Designing a nanobody against 4a-hydroxytetrahydrobiopterin dehydratase

A glutamate on one of the strands of 4a-hydroxytetrahydrobiopterin dehydratase sits at the centre of this site, its negative charge flanked in sequence by phenylalanines. All structures and outcomes here are computed rather than measured, with each change judged by how a structure prediction model rates the interface.

Target sequence: MLMNLAEISKRMQRLKGWALEQNSIEKIFEFSSFKRAINFVNQVADIAENKEHHPDMIISYRIVRLSLSTHSEKTVTEKDFEVAEEIDKISL

Starting nanobody: QVQLVESGGGLVRTGGSLRLSCAASGSNSPMSRAKWYRQAPGLQREWIATIYQVEGTEYASSVEGRFTGSRENEETVYLYLNNLEPEDTAVYYCEVLNLWLDKTYWGQGTQVTVSS

Predicted structure:
Amino acid sequence: MLMNLAEISKRMQRLKGWALEQNSIEKIFEFSSFKRAINFVNQVADIAENKEHHPDMIISYRIVRLSLSTHSEKTVTEKDFEVAEEIDKISL
Amino acid sequence: QVQLVESGGGLVRTGGSLRLSCAASGSNSPMSRAKWYRQAPGLQREWIATIYQVEGTEYASSVEGRFTGSRENEETVYLYLNNLEPEDTAVYYCEVLNLWLDKTYWGQGTQVTVSS
Repeated sequence: MLMNLAEISKRMQRLKGWALEQNSIEKIFEFSSFKRAINFVNQVADIAENKEHHPDMIISYRIVRLSLSTHSEKTVTEKDFEVAEEIDKISL
Repeated sequence: QVQLVESGGGLVRTGGSLRLSCAASGSNSPMSRAKWYRQAPGLQREWIATIYQVEGTEYASSVEGRFTGSRENEETVYLYLNNLEPEDTAVYYCEVLNLWLDKTYWGQGTQVTVSS
């Protein structure tokens, strides 16, 4: 279901440090080590599998970049925000 | 362009407490990682703590147990200074990494003076 701008703005306010791009929401993380970054990525993968909705992930050593979008709609949807909100709950 | 402002410094007696804050301003200003440093006159700058987004805070052994770093939100972090000693007298700085801009920023510092 498509979201209007007011709904998107409200959901963005509930997120922690995500940026809204044209068709995606994105976040970049730094970790103290590569293994900590991989641990985080594995937890993101668990969320994505449970929600049946998967981010793009770029791992550069201790830096992880996540991008969420709903490709069939060519924009962000409720699914993207649901996954992002669960990702924000990860604690290492 | 990101601007960092440290605040909360001041004069306190031995055993006292202070809360320092570091706030970022400007468009798209999240603190991907924040560090606290201090510098006493005539000494080299000393790392105190590192605050990550997901991981717990790391501390220098000289302050562990007395200082606590925390993140209020993506643009503001704190350093709680407890059981202060005269040796803690210094200018306290925050250094912030913004991965969106791939840049690090320093504040101008806030003075902490601990009197006997």

Numbering is sequential along each chain, not by an antibody scheme. The central glutamate is the target's Glu30, and it starts in a salt bridge with the binder's Arg33 in CDR1. In CDR2, Tyr52, Val54 and Glu55 cover the region around target Phe31, while Leu99 and Trp100 in CDR3 lie against target Ile28. Each step makes substitutions in the best design so far and is compared with it.

Step 1. What do R33I, E55L and L97I do together? Result: The variant is predicted to bind far worse. It has no reliable pose, so no new contacts can be read. The binder gives up its salt bridges from Arg33 to target Glu30 and from Glu55 to target Arg36, along with Glu55's hydrogen bonds to target Ser32. Their loss may matter, but no substitution is isolated.

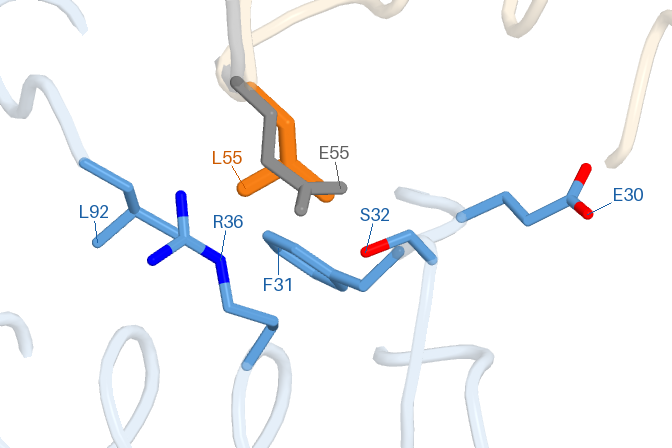
E55L laid onto the earlier pose near target Ser32 and Arg36, with the old side chain gray, the new one orange and target residues blue. Here and below, any dashes link polar atoms that lie close in one sampled model; some don't hold up in repeat predictions, and the text doesn't count them.

Step 2. How does R33K fare with Y52S? Result: The pair comes out far behind in the prediction. The model cannot place the binder with confidence. Lysine keeps the positive charge with less reach, while serine removes the ring that rests on target Phe31 and Ser32. Either could be responsible.

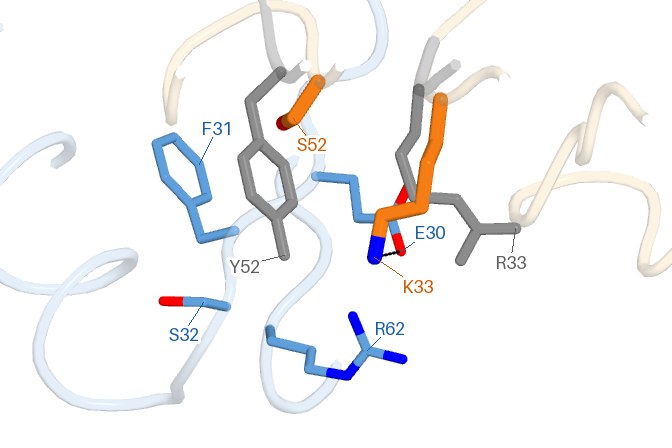
Y52S and R33K beside target Glu30, Phe31 and Ser32.

Step 3. What about R33H with Y52L? Result: This is a much poorer predicted binder. No dependable pose emerges. Histidine, short and usually neutral, is unlikely to reproduce the salt bridge to target Glu30, and leucine lacks tyrosine's flat face, though their effects cannot be separated.

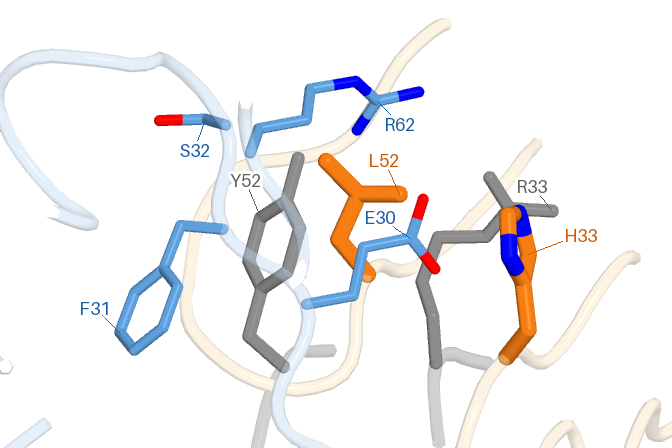
Y52L and R33H beside target Glu30, Phe31 and Ser32.

Step 4. What follows from V54Q and L99Y? Result: They are predicted to weaken binding greatly. The placement becomes uncertain. The binder's Val54 normally nestles among target Phe29, Phe31, Phe40, Ile90, Ser91 and Leu92, a largely hydrophobic pocket that may suit a polar amide poorly. The added bulk at binder position 99 could also contribute.

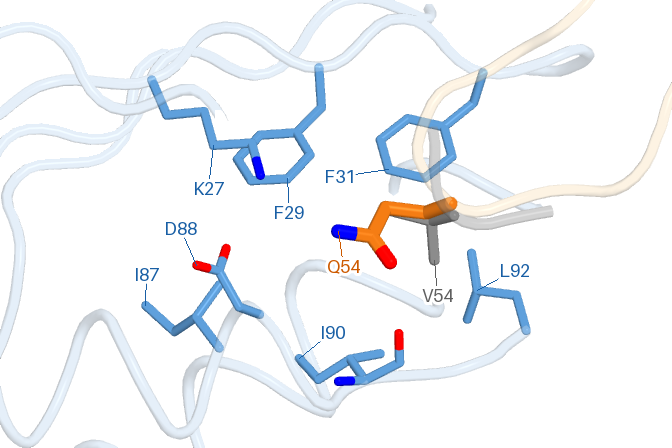
V54Q among target Phe29, Phe31, Ile90 and Leu92.

Step 5. How do R33K and V54M combine? Result: The design underperforms badly in silico. Its pose is unresolved. Methionine is hydrophobic but may be too long for valine's pocket; lysine at binder position 33 is an equally open explanation.

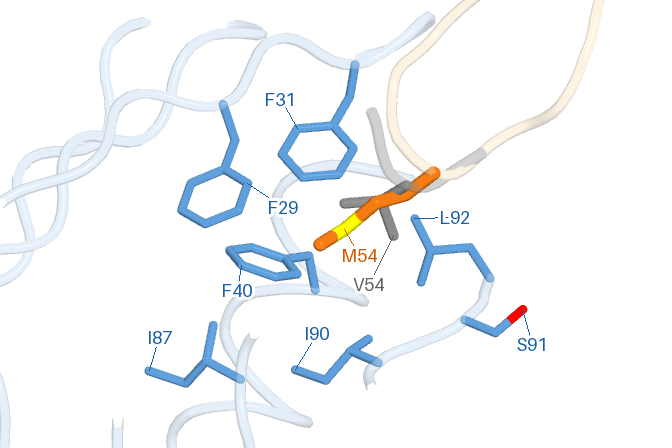
V54M among target Phe29, Phe31, Phe40 and Leu92.

Step 6. What does W100L do alone? Result: Predicted binding is about the same, and the starting design stays in place. The binder's Trp100 spreads over target Ala19, Glu26, Lys27 and Ile28, whereas leucine reaches only Ala19 and Ile28. That hydrophobic patch seems to be the useful part of the contact.

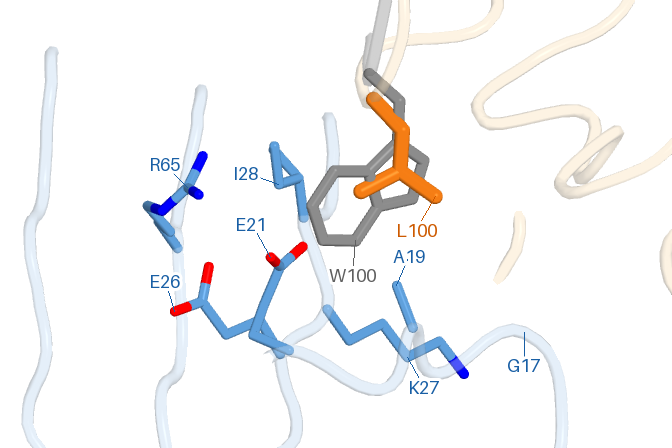
W100L near target Ala19, Glu26, Lys27 and Ile28.

Step 7. How does L97Y in CDR3 fare? Result: It comes out far behind in the prediction. Both side chains only graze target Glu30, and elsewhere the binder's Glu55 loses its packing on target Leu92. The ring may disturb the binder's loops, but the contacts do little to explain so large a drop.

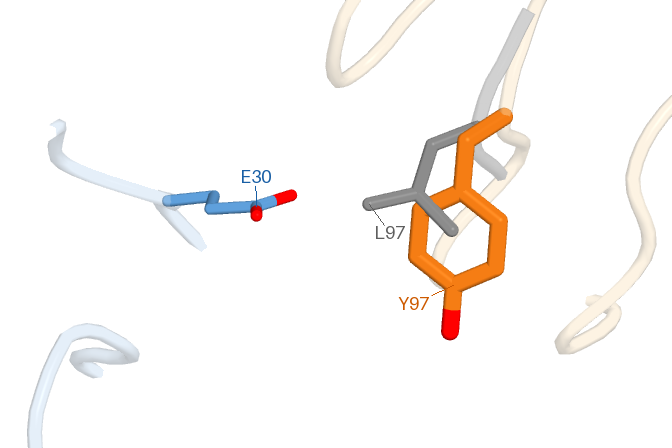
L97Y near target Glu30.

Step 8. What is the effect of Y52W? Result: It is predicted to strengthen binding and is carried forward. Tryptophan keeps tyrosine's contacts with target Phe31 and Ser32 and extends to Glu30. The binder's neighbouring Gln53 also gains hydrogen bonds to the backbone of target Ile28 and Glu30, so the broader ring may help seat CDR2 along the strand.

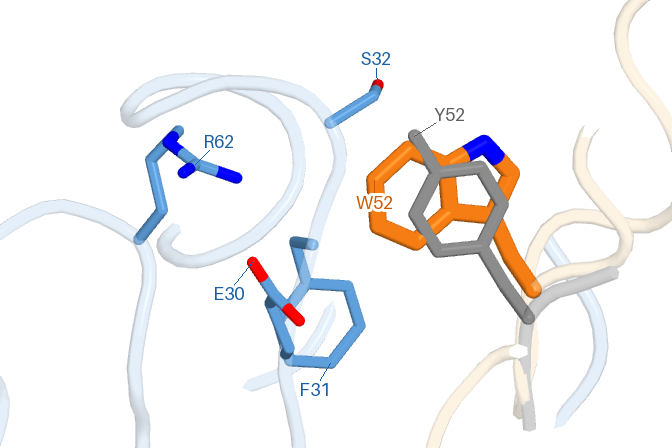
Y52W beside target Glu30, Phe31 and Ser32.

Step 9. What does L99Y do by itself? Result: The variant is predicted to bind much worse. The binder's Leu99 lies across target Ile28, Phe29 and Glu30. Tyrosine trades Phe29 for Ile63 and adds a hydrogen bond to Glu30, while the binder's Gln53 picks up Phe29. The new bond apparently cannot offset a poorer fit for the ring.

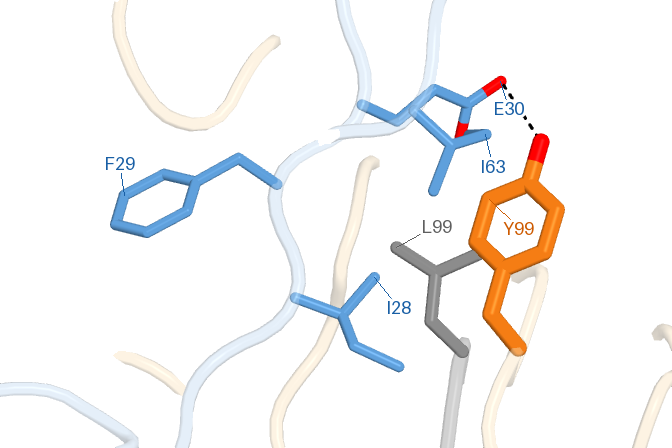
L99Y near target Ile28, Phe29, Glu30 and Ile63.

Step 10. What happens with M31I and R33L in CDR1? Result: The pair outperforms in silico, and both substitutions are kept. Binder position 31 has no lasting target contact before or after. Leu33 replaces the salt bridge with packing against target Glu30, so that charge pair is dispensable here. Leucine may suit the glutamate's nonpolar stem, or Ile31 may help shape the loop; the credit cannot be divided.

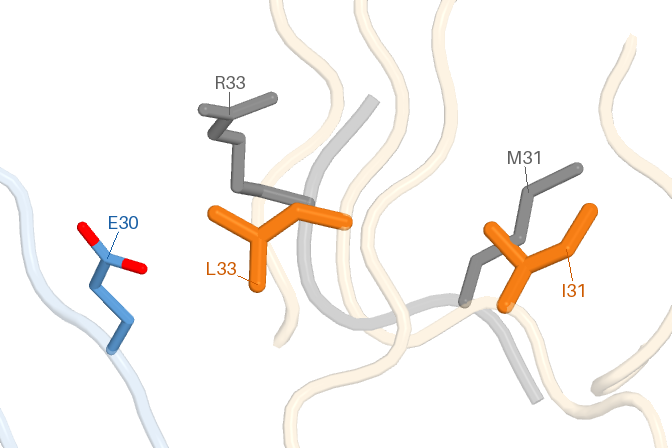
R33L and M31I, with target Glu30.

Step 11. How do E55K, L97K and L99I fare? Result: They yield a far poorer predicted binder. No trustworthy pose is found. Lys55 would bring a positive charge up to target Arg36, where the binder's glutamate forms a salt bridge. Repulsion is plausible, but the new charge at binder position 97 and altered branching at 99 may also count.

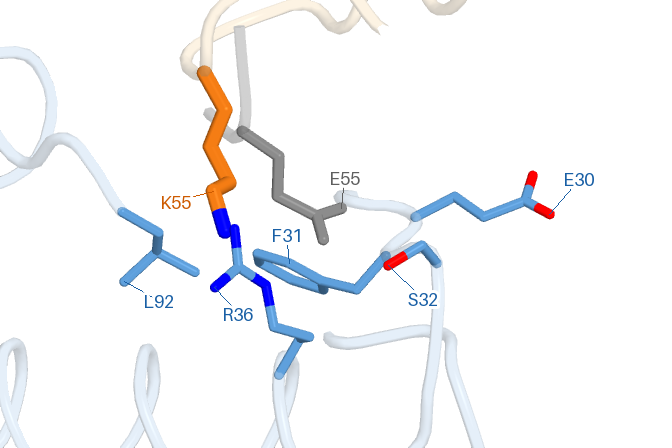
E55K laid onto the earlier pose near target Ser32, Arg36 and Leu92.

Step 12. What do P30S and W52Y do? Result: They are predicted to weaken binding. Neither proline nor serine at binder position 30 holds a target contact. Tyr52 keeps target Phe31 and Ser32 but loses Glu30, and the binder's Val54 loses a backbone hydrogen bond with target Leu92. This agrees with step 8, though serine may also loosen CDR1.

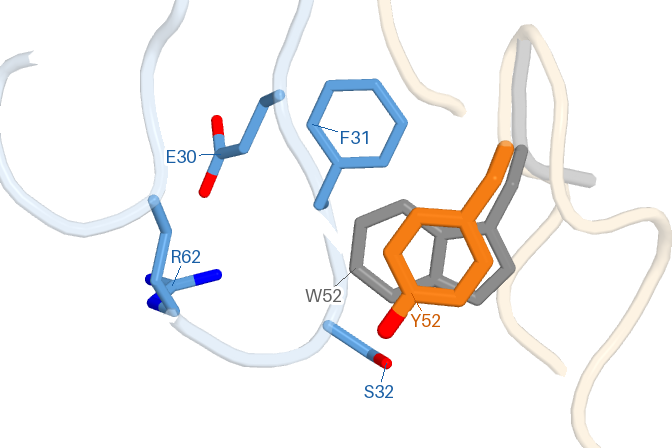
W52Y beside target Glu30, Phe31 and Ser32.

Step 13. What about P30S and W52Y with L97I? Result: This variant comes out ahead in the prediction, and all three substitutions are carried forward. The binder's Tyr52 now holds target Glu30 as well as Phe31 and Ser32, and its Ser30 brushes target Gly17. Binder Trp100 gains target Glu21 and Arg65 while releasing Lys27. Val54 again loses its backbone bond to target Leu92, and framework Glu74 leaves target Gly17. Only L97I separates this variant from step 12, so it makes the difference in this background. Ile97 loses even leucine's slight touch on target Glu30, which suggests that it acts indirectly, perhaps by positioning the loops.

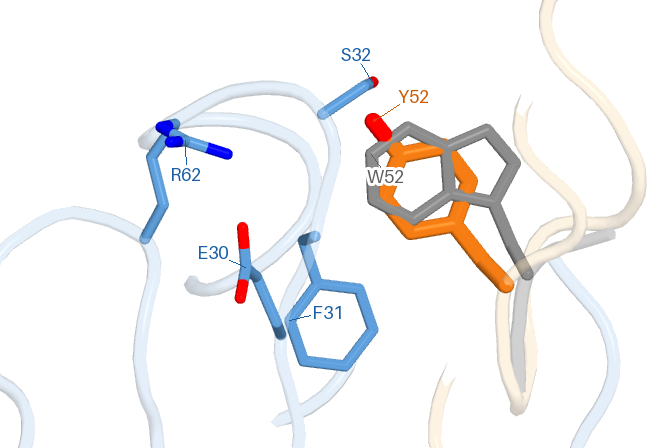
W52Y, here made with P30S and L97I, beside target Glu30, Phe31 and Ser32.

Step 14. How does Q53M fare? Result: It is a poorer predicted binder. The binder's Gln53 packs against target Phe29 and hydrogen bonds to the backbone of Ile28 and Glu30. Methionine keeps Phe29 and adds Lys27 but loses those bonds. Exposed backbone along this strand appears to favor a polar partner over extra packing.

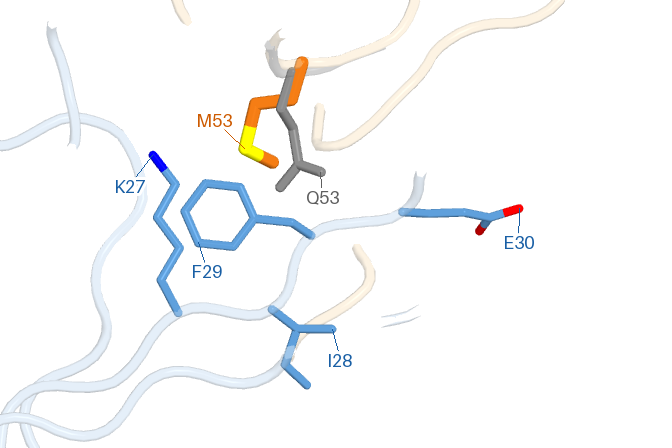
Q53M along target Lys27, Ile28, Phe29 and Glu30.

Step 15. What is the effect of L99F? Result: Predicted binding is much weaker. Phenylalanine meets target Ile28, Phe29 and Glu30 just as leucine does. Binder Trp100 gains a hydrogen bond to target Glu21, but binder Leu33 comes off Glu30. Taken with step 9, this suggests that a ring fits poorly here, with or without a hydroxyl.

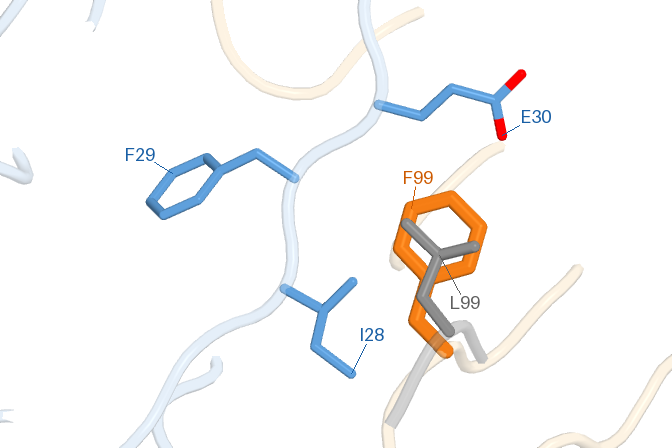
L99F against target Ile28, Phe29 and Glu30.

Step 16. What does L33Y do? Result: It underperforms by a wide margin in silico. Tyrosine keeps leucine's packing on target Glu30 and adds a hydrogen bond, but the binder's Tyr52 loses its own contact with that glutamate. The rigid ring may crowd its neighbour.

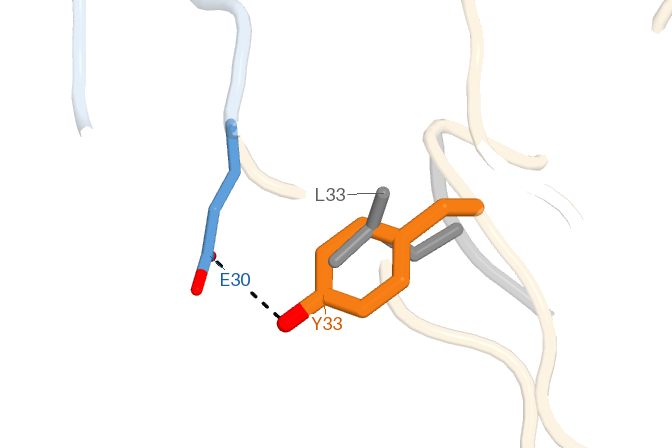
L33Y beside target Glu30.

Step 17. How do L33A, Q53W and V54I combine? Result: The design is predicted to bind far worse. The model settles on no clear pose. Alanine shortens the side chain facing target Glu30, tryptophan removes the amide that bonds to the target backbone, and isoleucine adds bulk in the pocket by target Phe40. Any of these could matter.

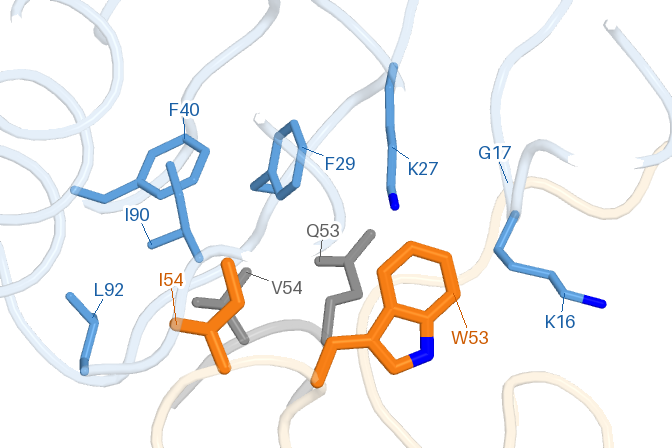
V54I and Q53W near target Lys27, Phe29, Phe40 and Leu92.

Step 18. What follows from L33Y, Y52A and L99W? Result: The variant falls far behind in the prediction. Its position on the target is uncertain. It includes the substitution from step 16, puts a still larger ring at binder position 99 and removes the ring covering target Phe31, so there are several plausible causes.

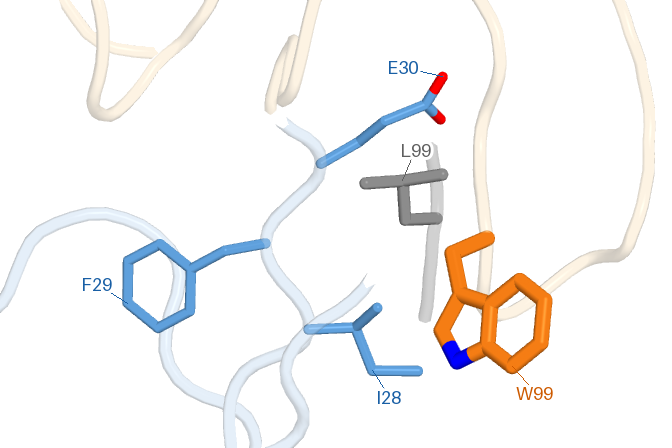
L99W laid onto the earlier pose near target Ile28, Phe29 and Glu30.

Step 19. What about Y52P with E55T? Result: The pair is predicted to weaken binding severely. No reliable pose remains. Proline removes the aromatic face and constrains the CDR2 backbone, while threonine cannot form a salt bridge with target Arg36. Neither effect is isolated.

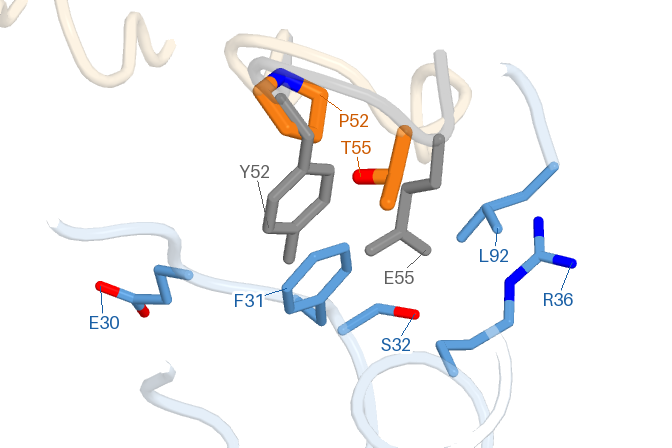
E55T and Y52P laid onto the earlier pose near target Phe31, Ser32 and Arg36.

The best design overall comes from step 13. It differs from the start by P30S, M31I, R33L and L97I, with tyrosine restored at position 52. It is predicted to bind far better than the start, and its interface is modelled with confidence.

Final nanobody: QVQLVESGGGLVRTGGSLRLSCAASGSNSSISLAKWYRQAPGLQREWIATIYQVEGTEYASSVEGRFTGSRENEETVYLYLNNLEPEDTAVYYCEVINLWLDKTYWGQGTQVTVSS

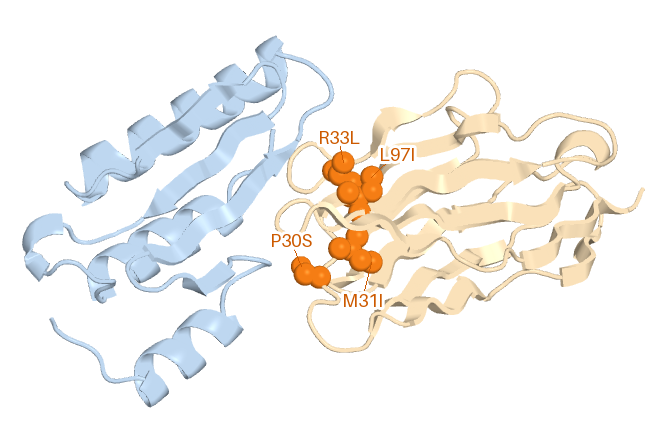
The whole final complex, with the target pale blue, the binder pale orange and side chains that differ from the start as orange spheres.

For this target, the predictions favor a binder whose CDR2 follows the stretch from target Ile28 to Ser32. That means an aromatic residue at binder position 52 reaching target Glu30, Phe31 and Ser32, and glutamine at 53 to hydrogen bond with the strand's backbone. Valine at 54 fills the hydrophobic pocket, and glutamate at 55 pairs with target Ser32 and Arg36. The case for these last two rests on their contacts and on combined substitutions, since neither is changed alone.

Around target Glu30, the predictions favor leucine at binder positions 33 (tested together with Ile31) and 99, and isoleucine just off the interface at 97. Position 100 accepts tryptophan or, in the starting design, leucine over target Ala19 and Ile28. They disfavor giving up Gln53's backbone hydrogen bonds, and above all placing aromatic rings at 33, 97 or 99, even where a ring adds a hydrogen bond to target Glu30.